Designing a minibinder against a DUF7684 domain-containing protein

The target was a DUF7684 domain-containing protein from Pseudomonadota, and the sequence used may represent a single domain of it.

Target sequence: MSDVPVYLHLPGGSTPPDLGGPSPFRAVVMVEQIVPLEWQMAVSDWLVRSGCLSMMAWGRDCGYWDDSVDLASLRILGYGEIPDDQLVMTSWHEHESLSDVFSFSKRHAFHSEVELQRTLLVHIADRSQEPYMLRTYAEA

Starting minibinder, 74 residues: NKLKSAFKKLFYNKILNQGIAKGKSEEEVEELYEEKVDEIFSEDAFEKFKDEDGEYDLDKILLKRNSVVREIFQ

A model of the two together, with the target as the first chain:
């Protein structure tokens, strides 16, 4: 049971939950809504402050979400030299299936300095799809 | 220059991570990095990120880096 992800339904505009302090994890951010820039920035800050070290952006405007997390890491970790164990690795997955991005998360979204034992599936959408998302992740 | 060195590291790591997502080998990633690194980080290019007060616009550097990475992987 070492690689069971946590699914989080995060409708646009909602307040992200407290994850109980910074501990390293990977996140797949699945964007199915257009959201205000200020909220996108707040979610990006939340990811970095919560300990995200690998973020895979998929879906609507995923390139902008990729940029947003990069910028958040600089704002939060500093504009100078960032220690290797604090580097936030991001990628965007335009034109890929959900199964493809989940496969990448399982097989390639490692961090060179930190073992990432937790995976968070952040679903930015009007409606929750937890059974579908967890099944798709398991089968990927 | 510590700042330039830090951003070069961020640039390499971005190419590596996106390159792995696109099935590139480590050799291909290094080649892509070497082809583009001076576009941002040569002395002439990097100096363009200074404002009139001599301070670097760090967001502009990162956004340029991301633009170049997108050009590589478009």

The site on the target included a helical stretch bearing Asp66, Asp67, Asp70, Leu71 and Leu74, loop residues from Tyr79 to Leu87, a strand from Met89 to Trp92, and the helical residues Phe104 and His108. The binder faced it with helices 1 and 4. All structures and binding outcomes here were computed, and none was measured experimentally. Each candidate was made from the best design so far and compared with it.

Within the binder, the Asn17Leu edit in helix 1 left predicted affinity about the same. Asparagine had rested against the target's Met89 and hydrogen-bonded to the Thr90 backbone. Leucine gave up that bond but added contact with the target's Phe104 and Phe110, perhaps an even trade. The edit was not kept.

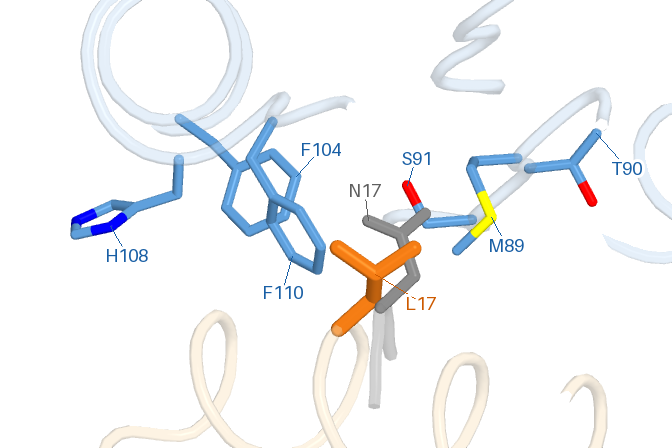
Asn17Leu near the target's Met89, Thr90, Phe104 and Phe110, with the old side chain gray, the new one orange and target residues blue. Dashes in these pictures mark polar contacts in a single prediction; the text goes by what most predictions agree on, which may be fewer bonds.

With Asn13Ile introduced in helix 1, modelled affinity held roughly steady. Asparagine had only grazed the target's Leu87 and Met89, whereas isoleucine settled against Met89. This small nonpolar contact apparently added little, and the starting design stayed in place.

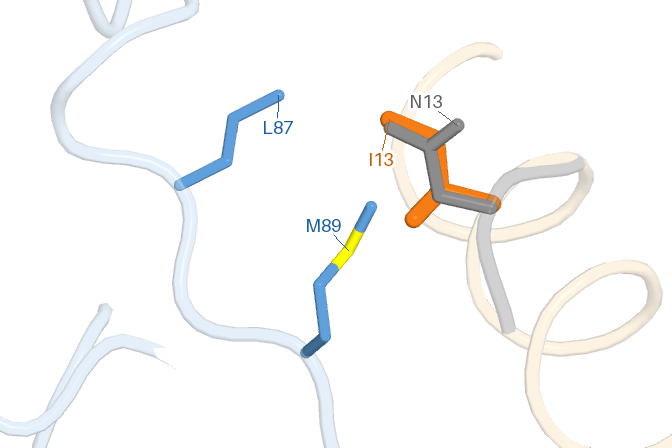
Asn13Ile beside the target's Leu87 and Met89.

Following Lys9Asn/Asn17Leu, predicted binding was essentially unaltered. Position 9, in helix 1, lost its salt bridge to the target's Asp84, and Leu17 touched Met89 without the hydrogen bond to Thr90. Since Asn17Leu alone had also been neutral, the salt bridge looked dispensable. Neither edit was carried forward.

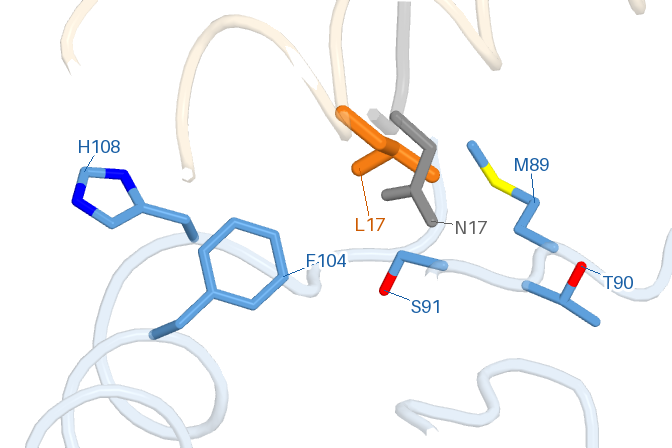
Asn17Leu, from the paired edit, with the target's Met89, Thr90 and Phe104.

The Leu58Phe edit in helix 4 did not appreciably alter computed affinity. Leucine had leaned on the target's Tyr79, and the larger ring reached Leu74 as well. More hydrophobic surface here brought no evident benefit, and the edit was set aside.

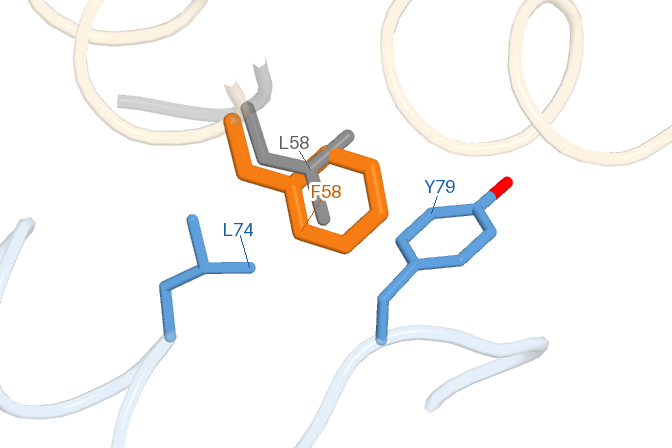
Leu58Phe next to the target's Leu74 and Tyr79.

With Leu58Gln introduced, predicted affinity rose. Glutamine lay against the target's Tyr79 just as leucine had. Elsewhere, the binder's Lys14 gained a hydrogen bond to the Thr90 backbone and its Leu63 met the target's Asp67, but both had also appeared in neutral candidates, so the contacts did not explain the gain. A polar side chain may simply suit this position beside a loop better than leucine or phenylalanine. This became the best design so far.

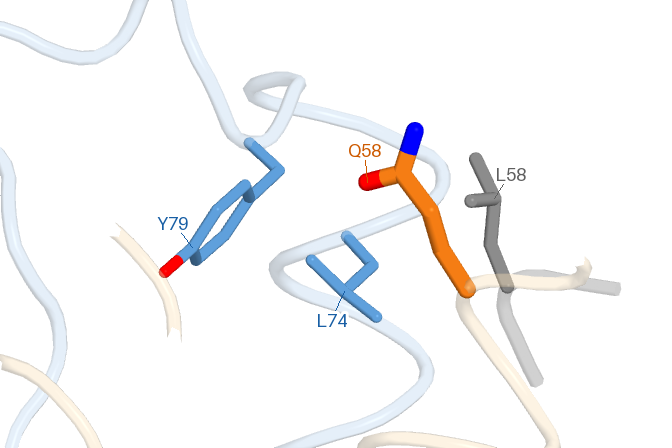
Leu58Gln next to the target's Leu74 and Tyr79.

Following Gln18Arg in helix 1, modelled binding was reduced. Glutamine had fitted against the target's Ser91 and Trp92 and hydrogen-bonded to the Trp92 backbone. Arginine preserved the Trp92 interactions and added a salt bridge to Glu96, but lost Ser91, while the binder's Asn17 slipped off Met89. A close fit along the strand seemed to matter more than an extra charge pair, and Gln18 was retained.

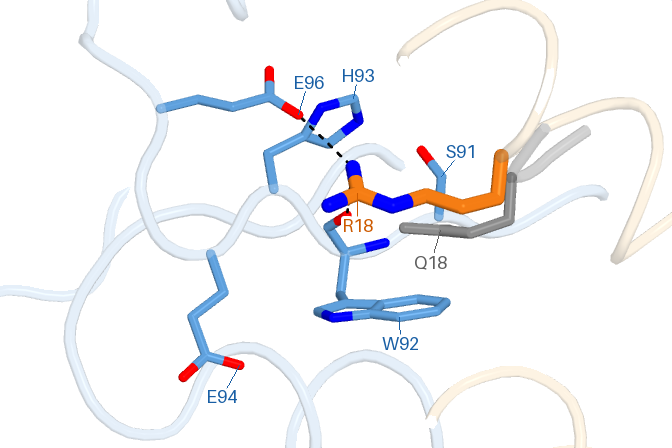
Gln18Arg with the target's Ser91, Trp92 and Glu96.

The Leu62Lys edit in helix 4 sharply decreased predicted affinity. Leucine had nestled among the target's Asp70, Leu71 and Leu74, but lysine touched only Asp70. The binder's Asp59 and Leu63 lost contacts too. Despite the acidic residues nearby, this spot appeared to need a hydrophobic partner for the target's leucines, and the edit was rejected.

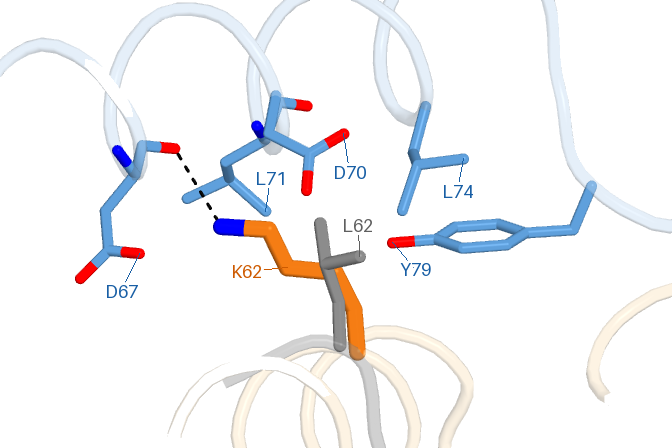
Leu62Lys among the target's Asp70, Leu71 and Leu74.

With Asn66Pro/Arg70Leu introduced in helix 4, expected affinity fell steeply, and the binder could no longer be placed reliably on the target. Asn66 had hydrogen-bonded to the target's Asp67 and Asp70. Arg70 had formed a salt bridge with Asp67, hydrogen-bonded to the Gly63 backbone and lain against Gly63 and Trp92. Neither replacement can make those polar bonds, and proline tends to disrupt helices, but their effects could not be separated. Both were dropped.

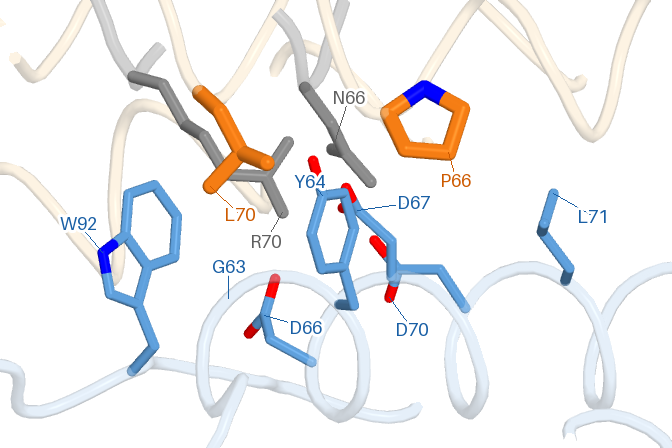
Asn66Pro/Arg70Leu with the target's Gly63, Asp67, Asp70 and Trp92.

Following Ile20Met/Arg70Asn, predicted binding was greatly reduced. In helix 1, Ile20 had touched the target's Phe104 and His108, and methionine held only His108. Asparagine at position 70 stayed against Trp92 but lost Gly63 and the Asp67 salt bridge, and the binder's Asp59 and Leu63 came away from the target's Leu71. Either edit could have contributed, and neither was kept.

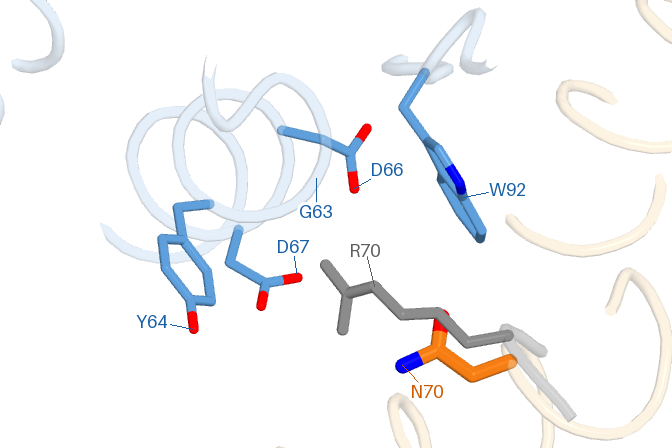
Arg70Asn with the target's Gly63, Asp67 and Trp92.

The Leu3Met/Leu63Met edits made little difference to computed affinity. Position 3, in helix 1, had no lasting contact with the target before or after. In helix 4, Met63 covered the target's Asp67 and Leu71 as leucine had, consistent with one sizeable nonpolar side chain standing in for another. The best design so far was unchanged.

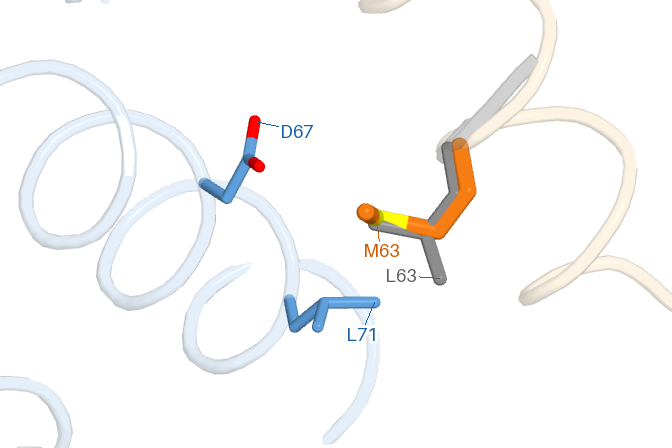
Leu63Met against the target's Asp67 and Leu71.

With Leu63Thr introduced, modelled affinity fell. Threonine made no stable contact with the target's Asp67 or Leu71, and the binder's neighbouring Asp59, Leu62 and Asn66 each gave up an interaction. It was probably too short to span a gap that leucine and methionine could fill, so Leu63 stayed.

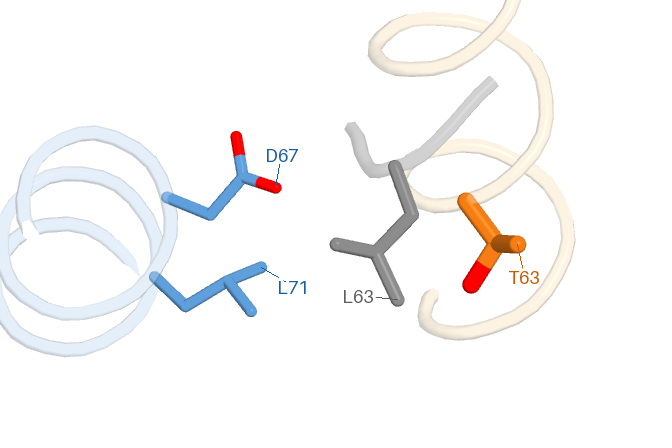
Leu63Thr opposite the target's Asp67 and Leu71.

Following Arg70Met, predicted binding was much weaker. Methionine still lay against the target's Gly63 and Trp92, but lacked the salt bridge to Asp67 and the hydrogen bond to the Gly63 backbone. Made alone, this edit suggested that bulk could not replace arginine's charged tip, which also fitted the paired candidates carrying leucine or asparagine here. It was discarded.

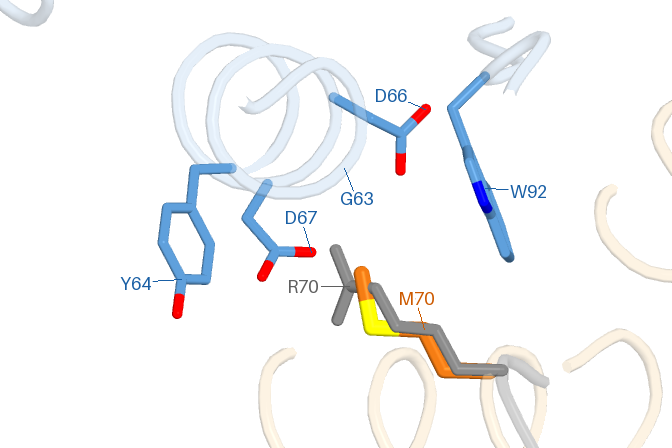
Arg70Met with the target's Gly63, Asp67 and Trp92.

The Lys14Arg edit in helix 1 decreased predicted affinity. Lysine had formed salt bridges with the target's Asp66 and Asp70 while hydrogen-bonding to the side chain and backbone of Thr90. Arginine kept the salt bridges and added Asp67, but lost its hold on Thr90, and the binder's Ile20 left His108. Positive charge alone was apparently insufficient, and lysine's compact tip may be better shaped to link the acidic helix to the strand. Lys14 was retained.

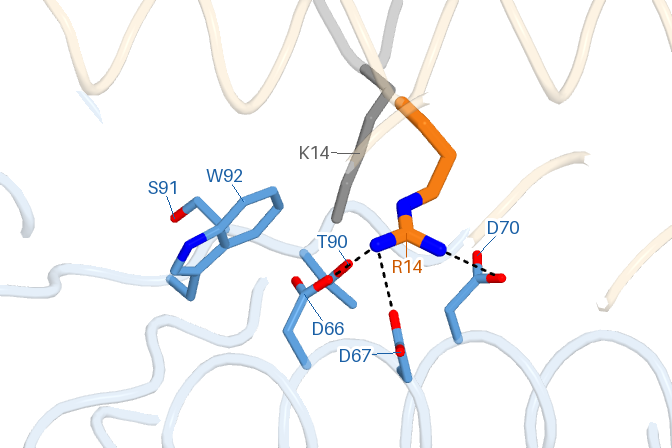
Lys14Arg with the target's Asp66, Asp67, Asp70 and Thr90.

With Ala6Phe/Val37Lys introduced, computed affinity rose substantially. In the best design so far, Ala6 in helix 1 had no consistent contact with the target, whereas phenylalanine reached across to the loop at Gly80, Glu81 and Ile82. Position 37, in helix 2, stayed off the interface with either residue. The ring's new contacts were the likelier explanation, but neither edit was tested alone, and Lys37 might have acted through the binder's own fold. Both were carried forward.

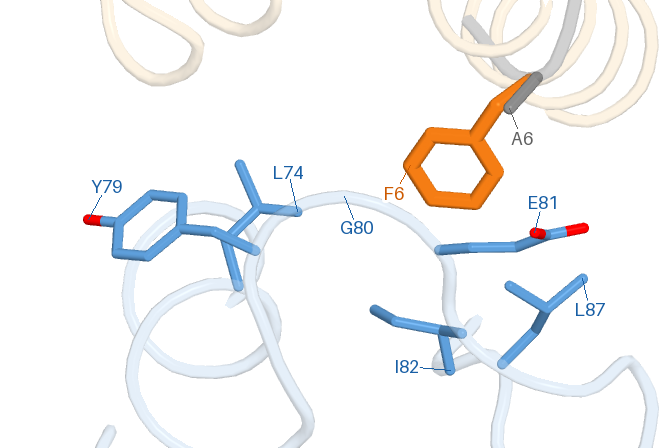
Ala6Phe beside the target's Gly80, Glu81 and Ile82.

Following Val69Ala in helix 4, predicted binding was enhanced. Alanine still touched the target's Trp92, as valine had, and the binder's Lys14 now reached that ring too. The smaller side chain may have let Trp92 sit more comfortably between the binder's helices, and alanine also favors helix formation. The binder's Arg70 lost its Gly63 contacts but kept the Asp67 salt bridge, suggesting that the bridge was its more important polar interaction. This became the best design so far.

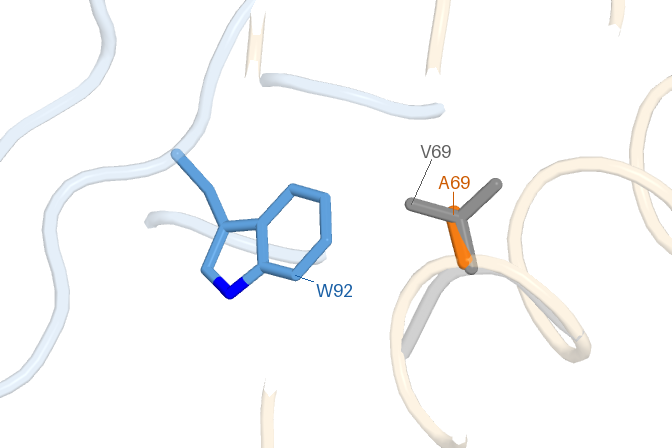
Val69Ala against the target's Trp92.

The Gln18Tyr edit greatly decreased modelled affinity. Tyrosine touched the target's Trp92 but lost glutamine's hydrogen bond to its backbone and the contact with Ser91. The binder's Asn17 also lost its bond to the Thr90 backbone. As with arginine, a larger residue seemed to disturb the fit along the strand, this time at greater cost. The edit was not adopted.

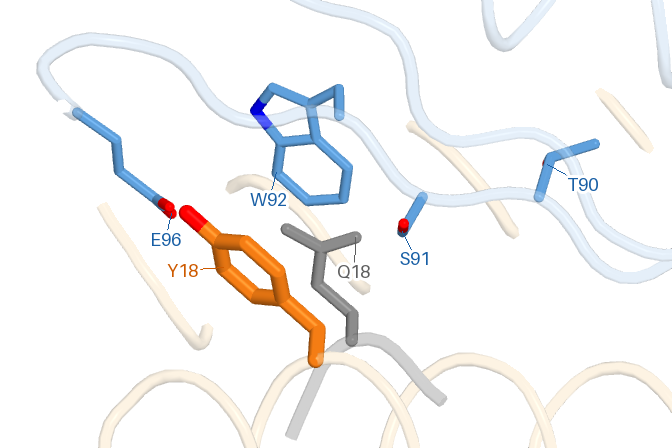
Gln18Tyr with the target's Thr90, Ser91 and Trp92.

With Lys14Glu/Arg70Phe introduced, predicted affinity fell sharply, and no dependable bound arrangement emerged. Lys14 had paired with the target's Asp66 and Asp70, and Arg70 with Asp67. Glutamate would be expected to repel these acids, and phenylalanine cannot form a salt bridge. Both probably hurt, although their shares were unknown, and both were rejected.

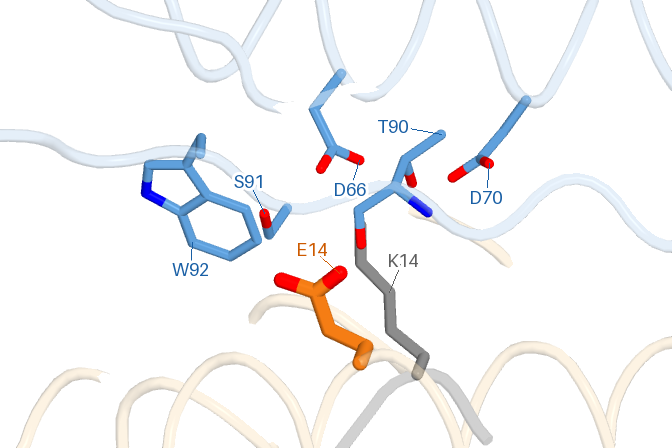
Lys14Glu with the target's Asp66, Asp70, Thr90 and Trp92.

Following Lys9Glu, computed binding was about the same. The salt bridge to the target's Asp84 gave way to a close approach of like charges. Together with the earlier asparagine variant, this suggested that charge mattered little here, perhaps because water screens the pair. Lys9 was left in place.

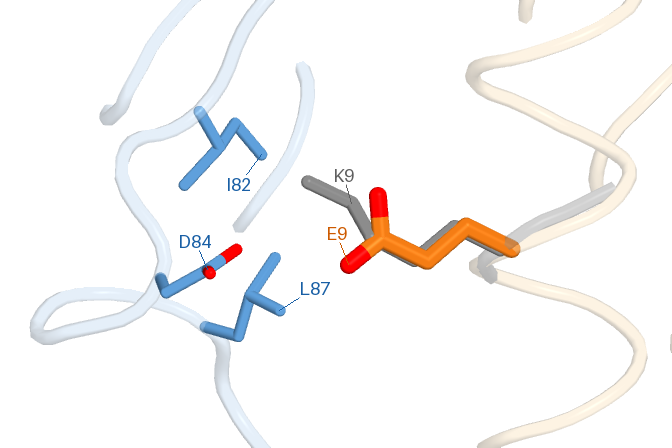
Lys9Glu near the target's Ile82, Asp84 and Leu87.

The best design overall carried Ala6Phe/Val37Lys/Leu58Gln/Val69Ala. It was predicted to bind far better than the start, with a confidently modelled interface in which Phe6 also touched the target's Leu74 and Gln58 hydrogen-bonded to the Gly80 backbone.

Final sequence: NKLKSFFKKLFYNKILNQGIAKGKSEEEVEELYEEKKDEIFSEDAFEKFKDEDGEYDQDKILLKRNSVAREIFQ

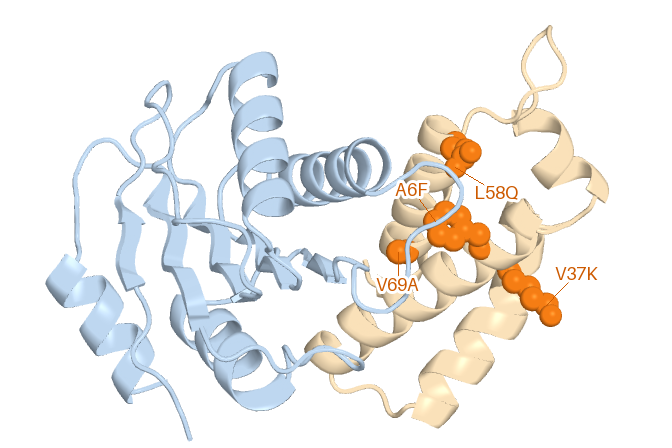
The final complex, with the target pale blue, the binder pale orange and side chains that differ from the start shown as orange spheres.

The predictions favored a binder that met the target's acidic helix with specific positive residues: Lys14 linking Asp66 and Asp70 to Thr90, and Arg70 pairing with Asp67. They also favored leucine at binder position 62 against the target's Leu71 and Leu74, with leucine or methionine at 63. Around the target's Trp92, glutamine at 18 and a small alanine at 69 did best. Toward the Tyr79 to Ile82 loop, the preferred residues were a polar glutamine at 58 and phenylalanine at 6, the latter tested only together with Lys37.

The changes to avoid, by these predictions, were removing the charge at 70, replacing Lys14 even with arginine, enlarging residue 18, putting lysine at 62 and shortening residue 63. Positions 9, 13 and 17 tolerated the edits tried but offered no predicted gain.